A phenylalanine on a loop of uridine kinase is the landmark of this binding site, with three side chains of the starting nanobody resting against it. Elsewhere, the site offers a cluster of arginines and several acidic residues.

Target: MLIIGIAGGTGSGKTTVVQQIINELPEAEVGVISQDSYYRENNNLSFEERGLINFDHPRAIDFELLVSHLSELKKGNTIEQPVYSFVTHNRTEDSIITHPRKVMIVEGILILANPELREMFDVKIFVHADSDERLIRRLKRDIAERGRDMEEVLNRYQTTLKPMHQQFIEPTKAFADIIIPNDKYNTVAIDVVRAVINQRIT

Starting nanobody: QVQLQESGGGLVQPGGSLRLSCIASGRTSSSADVGWFRQVPGKERTFVSGINSPIGISYYVNSVKGRFTISRDRAKNTVYLQMNSLKPEDTAVYYCAAYFRDDRRTYWGQGTQVTVSS

Predicted complex (target, then binder):
């Protein structure tokens, strides 16, 4: 089993890069695990208290469960991925049955922040975009597609997104085997990663 | 400005079916986690069903599993709740909720009444 970790900050284009990599690949041979599924259960908190959780902090993520599930997949065992609800701000009772694949992609903004988890990756990829490019992409999207106020978008970026990225995400780039520059679409890098995956699954 | 509008409520006999719709305007809901909640007068809103993003996994409270189905039509920017085998205890105002991770905010619709009685 080849395990590929794909990290990158908000607005880096990580999600698009992951989608482009898997777009032409067979689902039977390539699996994807999202960090977003592995937020901790919060059964001991009220609905109001759960709404205040800092989801950008590494403590919000159940890395122990994610490591355990990857270990089971490496043994050839099926796992039950948790399903997280952002409308209830809690883990649900449901799960996604996930079978071992020849290639497993683990993607998330903080997947390189946990030492035990990043040591499980055979390939560690960081999708990089400069902070100004990440802000520009957010402004274009939020103004053009979402009708949001420019001051609101800039304030959230300055008070939350940039500080969390600088503290917890950017330092993890040093652990990457491959850094994909993504200030603009990097179809060459995507094609290289897809070719590596194709070689493993054929 | 995000706005959610529910529709499809009404009066139905026990065992009947209804399909609720939640239409989002001002923003695509395909990037949002969307859920249905319901409220009986004098009680707090309770969760019914949700569909997460981006994978689109649906999940349900135990009392509606097998009877209700949540689905998403991305072209119409609409989330549906198909309610089958309705029971009198399903009578409530049904609310649509959408959570956008970029905003860390939940947006609510105004609600649609569902009444199950003979």
């Amino acid at each position: 089993m080849l395990i590929i970790g794909i990290a990158g900050g908000t607005g880096s284009g990580k999600t698009t890069v992951v989608q482009q990599i898997i777009n032409e690949l067979p689902e039977a041979e390539v699996g994807v695990i999202s960090q977003d599924s592995y937020y901790r259960e919060n059964n001991n908190l009220s609905f109001e208290e759960r709404g205040l959780i800092n989801f950008d902090h590494p403590r919000a993520i159940d890395f122990e469960l994610l490591v355990s599930h990857l270990s089971e997949l490496k043994k050839g065992n099926t796992i039950e991925q948790p399903v997280y609800s952002f409308v209830t701000h809690n883990r649900t009772e449901d799960s996604i049955i996930t079978h071992p694949r020849k290639v497993m992609i683990v993607e998330g903004i903080l997947i390189l922040a946990n030492p035990e988890l990043r040591e499980m990756f055979d390939v560690k990829i960081f999708v990089h975009a400069d902070s100004d490019e990440r802000l520009i992409r957010r402004l274009k999207r939020d103004i053009a597609e979402r009708g949001r106020d420019m001051e609101e978008v800039l304030n959230r970026y300055q008070t939350t997104l940039k500080p969390m990225h600088q503290q917890f995400i950017e330092p993890t780039k040093a652990f990457a085997d491959i850094i994909i520059p993504n200030d603009k679409y990097n179809t060459v890098a995507i094609d290289v990663v897809r070719a590596v995956i194709n070689q493993r699954i054929t | 400005q995000v706005q959610l509008q529910e529709s499809g409520g009404g009066l139905v006999q026990p065992g009947g079916s209804l399909r609720l719709s939640c239409i989002a305007s001002g923003r695509t809901s395909s990037s949002a986690d969307v859920g249905w909640f319901r409220q009986v007068p004098g009680k707090e809103r309770t969760f019914v069903s949700g569909i997460n993003s981006p994978i689109g996994i649906s999940y349900y409270v135990n009392s509606v599993k097998g009877r209700f189905t949540i689905s998403r039509d991305r072209a119409k920017n609409t989330v549906y709740l198909q309610m089958n085998s309705l029971k009198p205890e399903d009578t409530a105002v049904y609310y649509c909720a959408a959570y956008f991770r970029d905003d860390r905010r939940t947006y609510w619709g105004q609600g649609t009444q569902v009444t199950v009685s003979s």

All structures here are computed, and every effect on binding is a judgment drawn from a predicted interface, with nothing measured. Numbering runs sequentially along each chain rather than following an antibody scheme. Each replacement is made in the incumbent, the best binder so far, and compared with it.

## Design 1: Position 32

Problem: The binder's Ala32, in CDR1, has no lasting target contact. Does changing alanine 32 to arginine gain or lose affinity?

Solution: It gains predicted affinity and becomes the incumbent. Arg32 makes no lasting contact either, but the binder's Val2 now meets target Arg146, and its Asn52 meets target Val83. The benefit may be indirect.

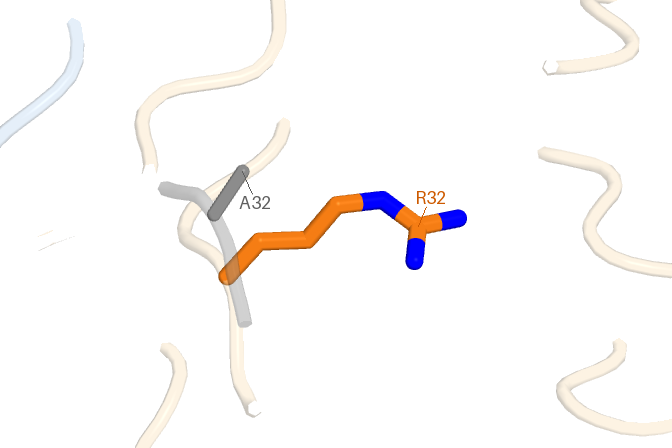
Alanine 32 to arginine, with no target residue near enough to draw; close-ups show old side chains in gray, new ones in orange and target residues in blue. Here and below, any dashes link polar atoms that lie close in one sampled model; the text counts only contacts that most of the models share.

## Design 2: Position 104

Problem: In CDR3, Arg104 forms a salt bridge with target Asp56 and lies against target Phe55 and Arg156. What happens with arginine 104 to histidine?

Solution: Predicted binding deteriorates. His104 keeps only the Phe55 contact. Shorter and mostly neutral, it probably cannot replace the charge pairing with Asp56.

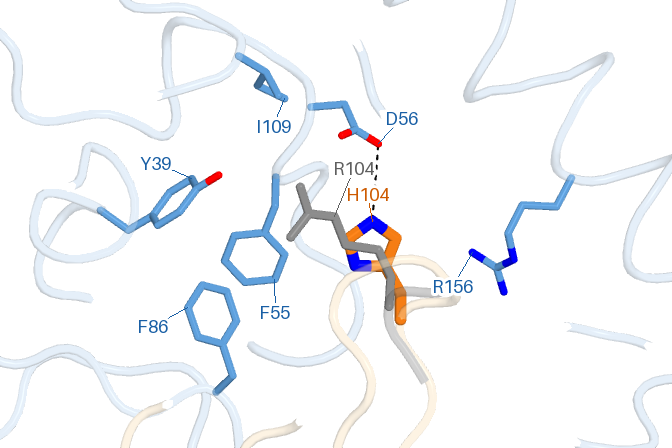
Arginine 104 to histidine, near target Phe55, Asp56 and Arg156.

## Design 3: Position 35

Problem: Gly35, in CDR1, just grazes target Val87. If we change glycine 35 to valine, how does binding respond?

Solution: Predicted binding falls sharply, and the model cannot place the binder reliably. There may be no room for a side chain here.

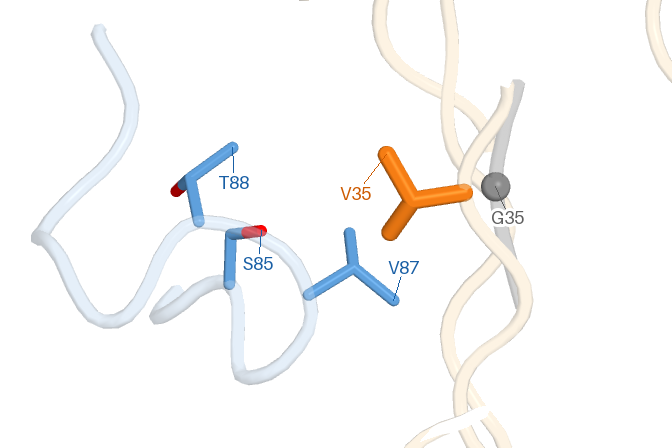
Glycine 35 to valine, overlaid on the earlier pose beside target Ser85, Val87 and Thr88.

## Design 4: Position 105

Problem: CDR3's Arg105 pairs with target Glu152 while lying against the like-charged target Arg148. Does arginine 105 to serine weaken binding?

Solution: Yes, according to the prediction. Ser105 hydrogen-bonds to target Arg148 and Arg156, but that apparently fails to repay the lost salt bridge.

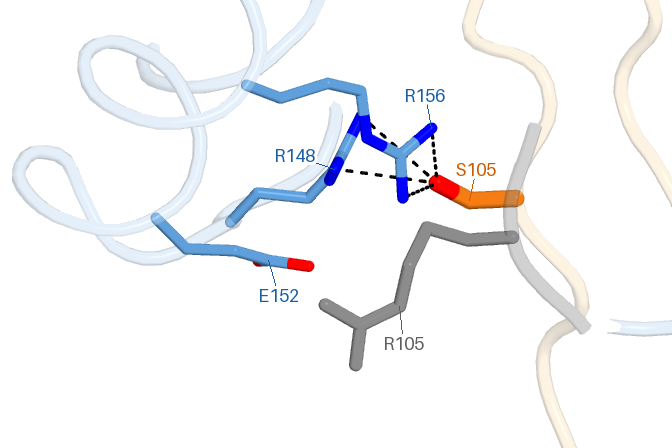
Arginine 105 to serine, near target Arg148, Glu152 and Arg156.

## Design 5: Position 103

Problem: CDR3's Asp103 forms salt bridges with target Arg146 and Arg148, close to target Asp142. Does aspartate 103 to glutamate reduce affinity?

Solution: No, predicted affinity increases, making this the incumbent. Glu103 keeps both salt bridges and adds packing against Asp142, while the binder's Arg104 settles against target Asp56. The extra methylene may let the same charge fit more comfortably.

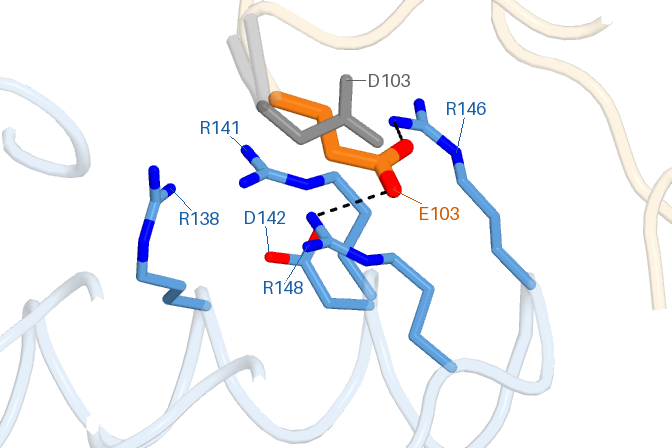
Aspartate 103 to glutamate, among target Asp142, Arg146 and Arg148.

## Design 6: Positions 34, 100 and 102

Problem: CDR1's Val34 brushes target Val87. In CDR3, Phe100 rests on target Arg146, and Asp102 pairs with target Arg141 and Arg146. Is affinity gained or lost with valine 34 to proline, phenylalanine 100 to leucine and aspartate 102 to tyrosine?

Solution: Much predicted affinity is lost, and the binder shifts position. Pro34 still brushes Val87, Leu100 loses its contact, and Tyr102 lies against target Arg138 and Asp142. Removing an acid from the arginine cluster is a plausible cause, though no single replacement can be blamed.

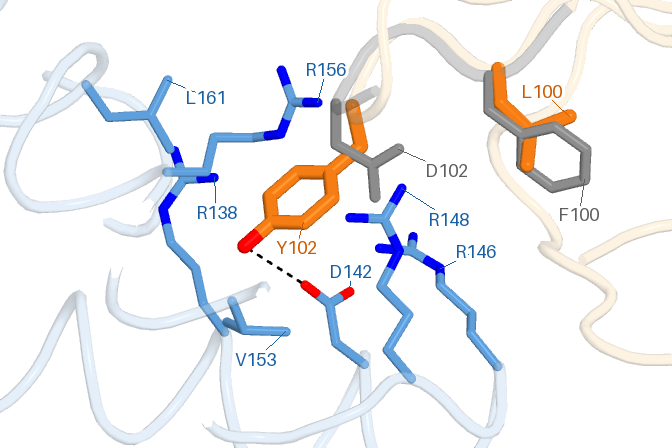
Aspartate 102 to tyrosine and phenylalanine 100 to leucine, with the old binder overlaid on the new pose near target Arg138, Asp142 and Arg146.

## Design 7: Position 106

Problem: CDR3's Thr106 makes only glancing contact with target His89. What does threonine 106 to asparagine do to binding?

Solution: Computed binding deteriorates badly. Asn106 skims target Phe47, Phe86, Val87 and His89, and the binder's Arg104 stops packing on target Asp56. Other contacts are gained, so the size of the drop is unexplained.

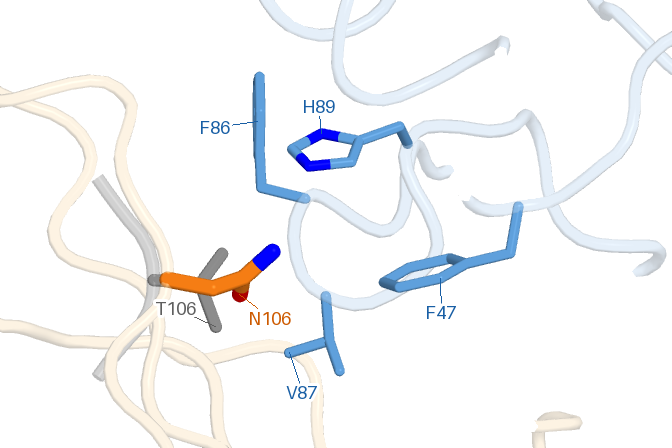
Threonine 106 to asparagine, near target Phe47, Phe86, Val87 and His89.

## Design 8: Position 30

Problem: CDR1's Ser30 has no consistent target partner. Suppose we change serine 30 to glutamate: what follows?

Solution: Predicted binding decreases greatly. Glu30 finds no partner either, and the binder's Arg104 loses a hydrogen bond to target Tyr39. The contacts offer little explanation.

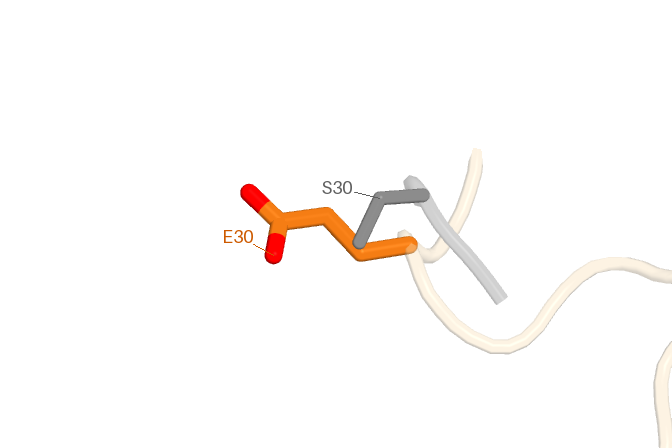
Serine 30 to glutamate, with no target residue near enough to draw.

## Design 9: Positions 104, 105 and 107

Problem: In CDR3, Arg104 pairs with target Asp56, Arg105 pairs with target Glu152, and Tyr107 grazes target Arg146 and Arg148. Do arginine 104 to tyrosine, arginine 105 to glutamate and tyrosine 107 to alanine weaken binding?

Solution: Yes, severely in the model. Tyr104 hydrogen-bonds to Asp56, Glu105 pairs with Arg148, and Ala107 loses touch. Both original salt bridges vanish, a likely cost given the earlier single replacements, although the three effects cannot be separated.

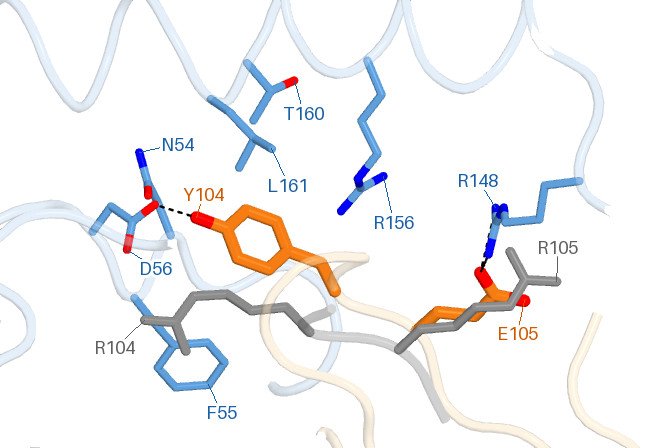
Arginine 104 to tyrosine and arginine 105 to glutamate, near target Asp56, Arg148 and Arg156.

## Design 10: Positions 30, 52 and 54

Problem: The binder's Ser30 and CDR2 residue Pro54 lack steady contacts. Asn52, also in CDR2, touches target Val83 and hydrogen-bonds to the backbone of target Tyr84. Do serine 30 to glutamate, asparagine 52 to aspartate and proline 54 to lysine reduce affinity?

Solution: No, predicted affinity rises greatly, and this becomes the incumbent. Glu30 remains unpartnered and Asp52 only skims Tyr84. Lys54, despite nearby target Lys14, forms salt bridges with target Asp36 and Glu107 and a hydrogen bond to target Ser34. Filling that acidic spot is an attractive explanation, especially as Glu30 alone fared poorly, but Lys54 is never tested by itself.

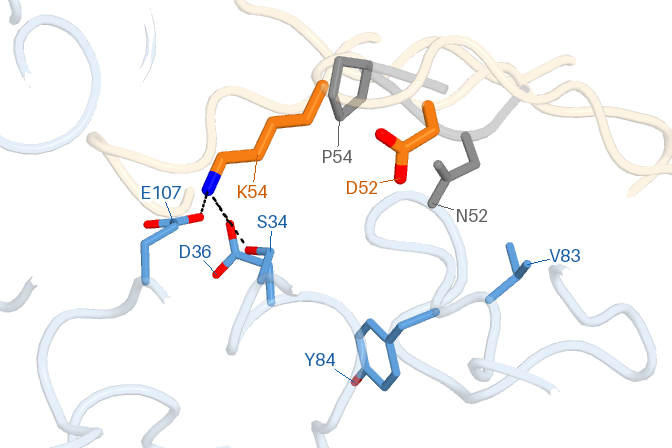
Proline 54 to lysine and asparagine 52 to aspartate, near target Ser34, Asp36, Tyr84 and Glu107.

## Design 11: Positions 59, 101 and 102

Problem: CDR2's Tyr59 hydrogen-bonds to target Ser85 and rests on target Thr92. In CDR3, Arg101 engages target Asp36 and Phe86, and Asp102 pairs with target Arg141 and Arg146. Does affinity rise or fall with tyrosine 59 to histidine, arginine 101 to tyrosine and aspartate 102 to glutamate?

Solution: Predicted affinity falls steeply, and no dependable binding arrangement emerges. Three well-connected residues change together, so the cause stays uncertain.

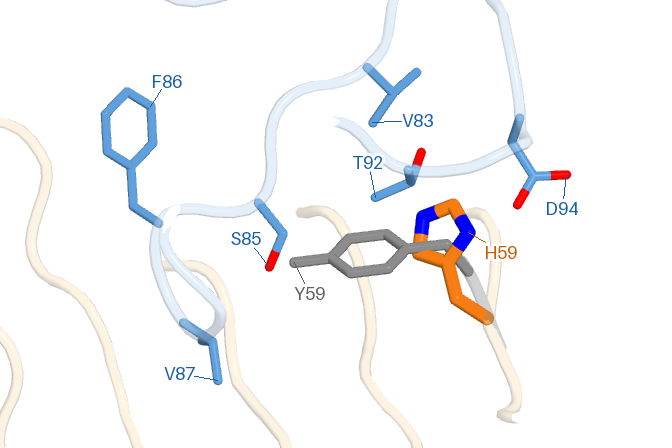
Tyrosine 59 to histidine, near target Ser85, Thr92 and Asp94.

## Design 12: Position 33

Problem: CDR1's Asp33 sits against target Phe86. What happens when the binder carries aspartate 33 to tyrosine?

Solution: Predicted binding worsens drastically, with no trustworthy placement. Two aromatic rings can stack well, but tyrosine may be too bulky here.

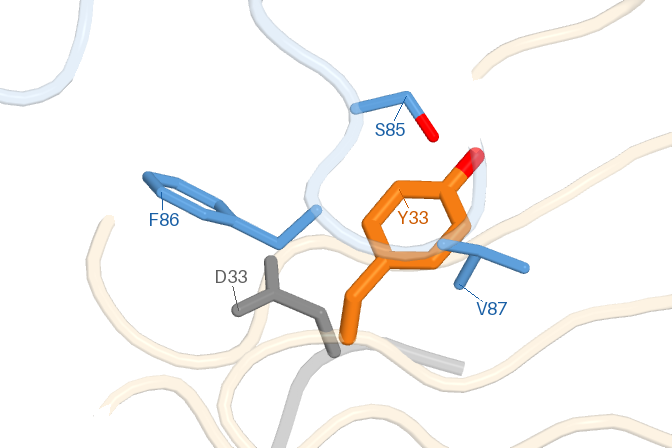
Aspartate 33 to tyrosine, beside target Ser85, Phe86 and Val87.

## Design 13: Position 99

Problem: CDR3's Tyr99 nestles against target Phe86 and His89. If we change tyrosine 99 to tryptophan, where does binding go?

Solution: It drops sharply in the prediction, which no longer settles on a complex. The larger ring system may crowd the target's loop.

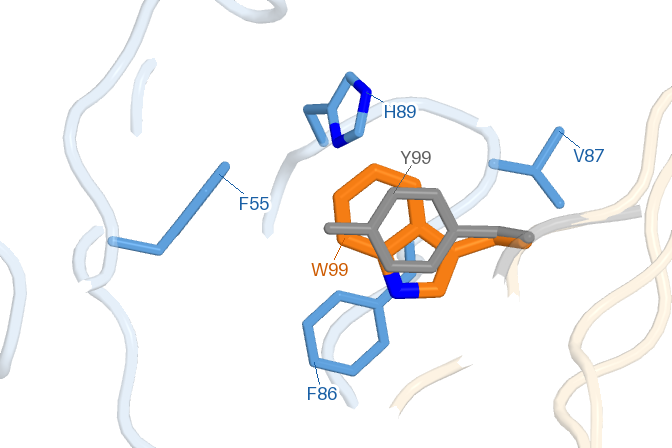
Tyrosine 99 to tryptophan, near target Phe86, Val87 and His89.

## Design 14: Position 59

Problem: The binder's Tyr59 contacts target Ser85 and Thr92. Does tyrosine 59 to glutamine weaken binding?

Solution: Yes, predicted binding is much weaker. Gln59 keeps Thr92 and hydrogen-bonds to target Asp94, but leaves Ser85. Tyrosine's combination of a broad ring and a far-reaching hydroxyl probably suits this surface better.

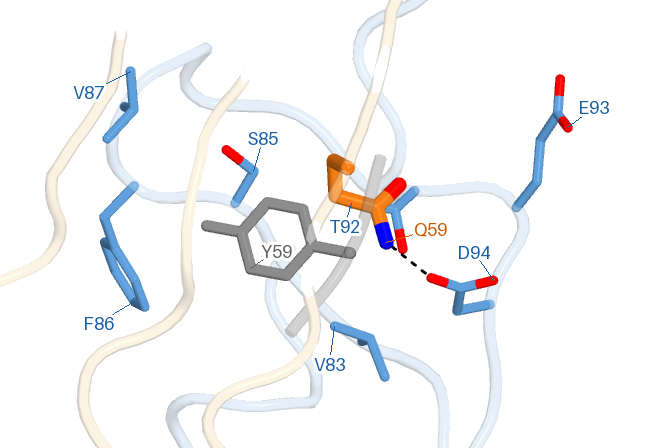
Tyrosine 59 to glutamine, near target Ser85, Thr92 and Asp94.

## Design 15: Position 97

Problem: Ala97, at the base of CDR3, lightly touches target Val87. Does alanine 97 to glycine reduce affinity?

Solution: Yes, expected affinity drops heavily and the binder's placement becomes uncertain. So faint a contact hardly explains this; glycine may loosen the loop's foundation.

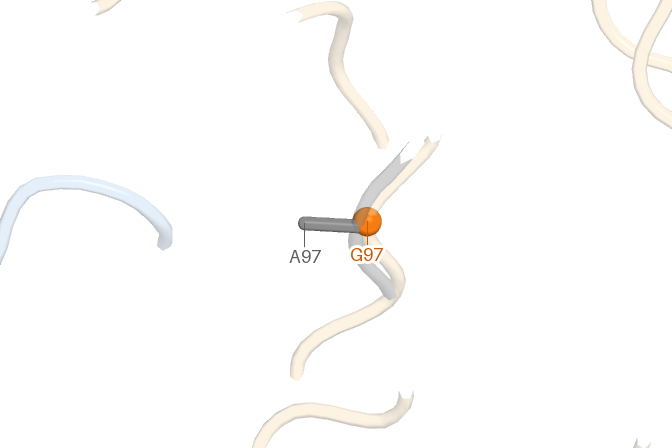
Alanine 97 to glycine, overlaid on the earlier pose, with no target residue near enough to draw.

## Design 16: Position 35

Problem: The binder's Gly35 still grazes target Val87. Does glycine 35 to leucine gain or lose affinity?

Solution: It loses much predicted affinity and yields no reliable complex. Together with the valine result, this suggests that the position needs glycine's small size or backbone freedom.

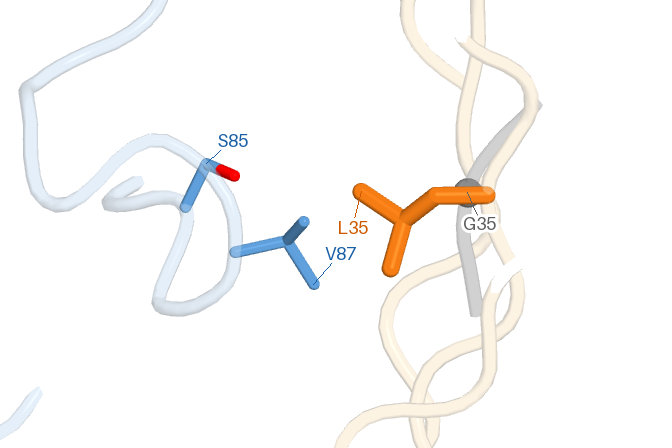
Glycine 35 to leucine, beside target Ser85 and Val87.

## What the target wants

The best binder overall is design 10, which has a confidently modelled interface and far better predicted binding than the start. It carries Glu30, Arg32, Asp52, Lys54 and Glu103.

Final nanobody: QVQLQESGGGLVQPGGSLRLSCIASGRTSESRDVGWFRQVPGKERTFVSGIDSKIGISYYVNSVKGRFTISRDRAKNTVYLQMNSLKPEDTAVYYCAAYFRDERRTYWGQGTQVTVSS

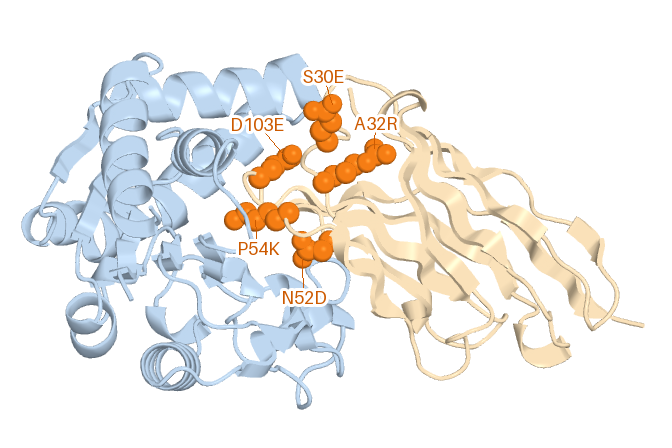
The final complex, with the target in pale blue, the binder in pale orange and the changed side chains as orange spheres.

The predictions favor charges matched to each patch. The binder's Asp102 and Glu103 face target Arg141, Arg146 and Arg148. Its Arg104 and Arg105 reach target Asp56 and Glu152, and its Arg101 pairs with target Asp36. Lysine at binder position 54 engages target Asp36 and Glu107, though its support comes from a combined change.

Around the target's Ser85 to His89 stretch, the predictions favor a close fit: tyrosines at binder positions 59 and 99, a compact Asp33, and the framework's Phe37 and Phe47 against target Val87. They disfavor extra bulk at binder positions 33, 35 and 99, and trading the arginines' salt bridges for hydrogen bonds. They also favor keeping the binder's Ala97 and Thr106, which seem to matter despite hardly meeting the target.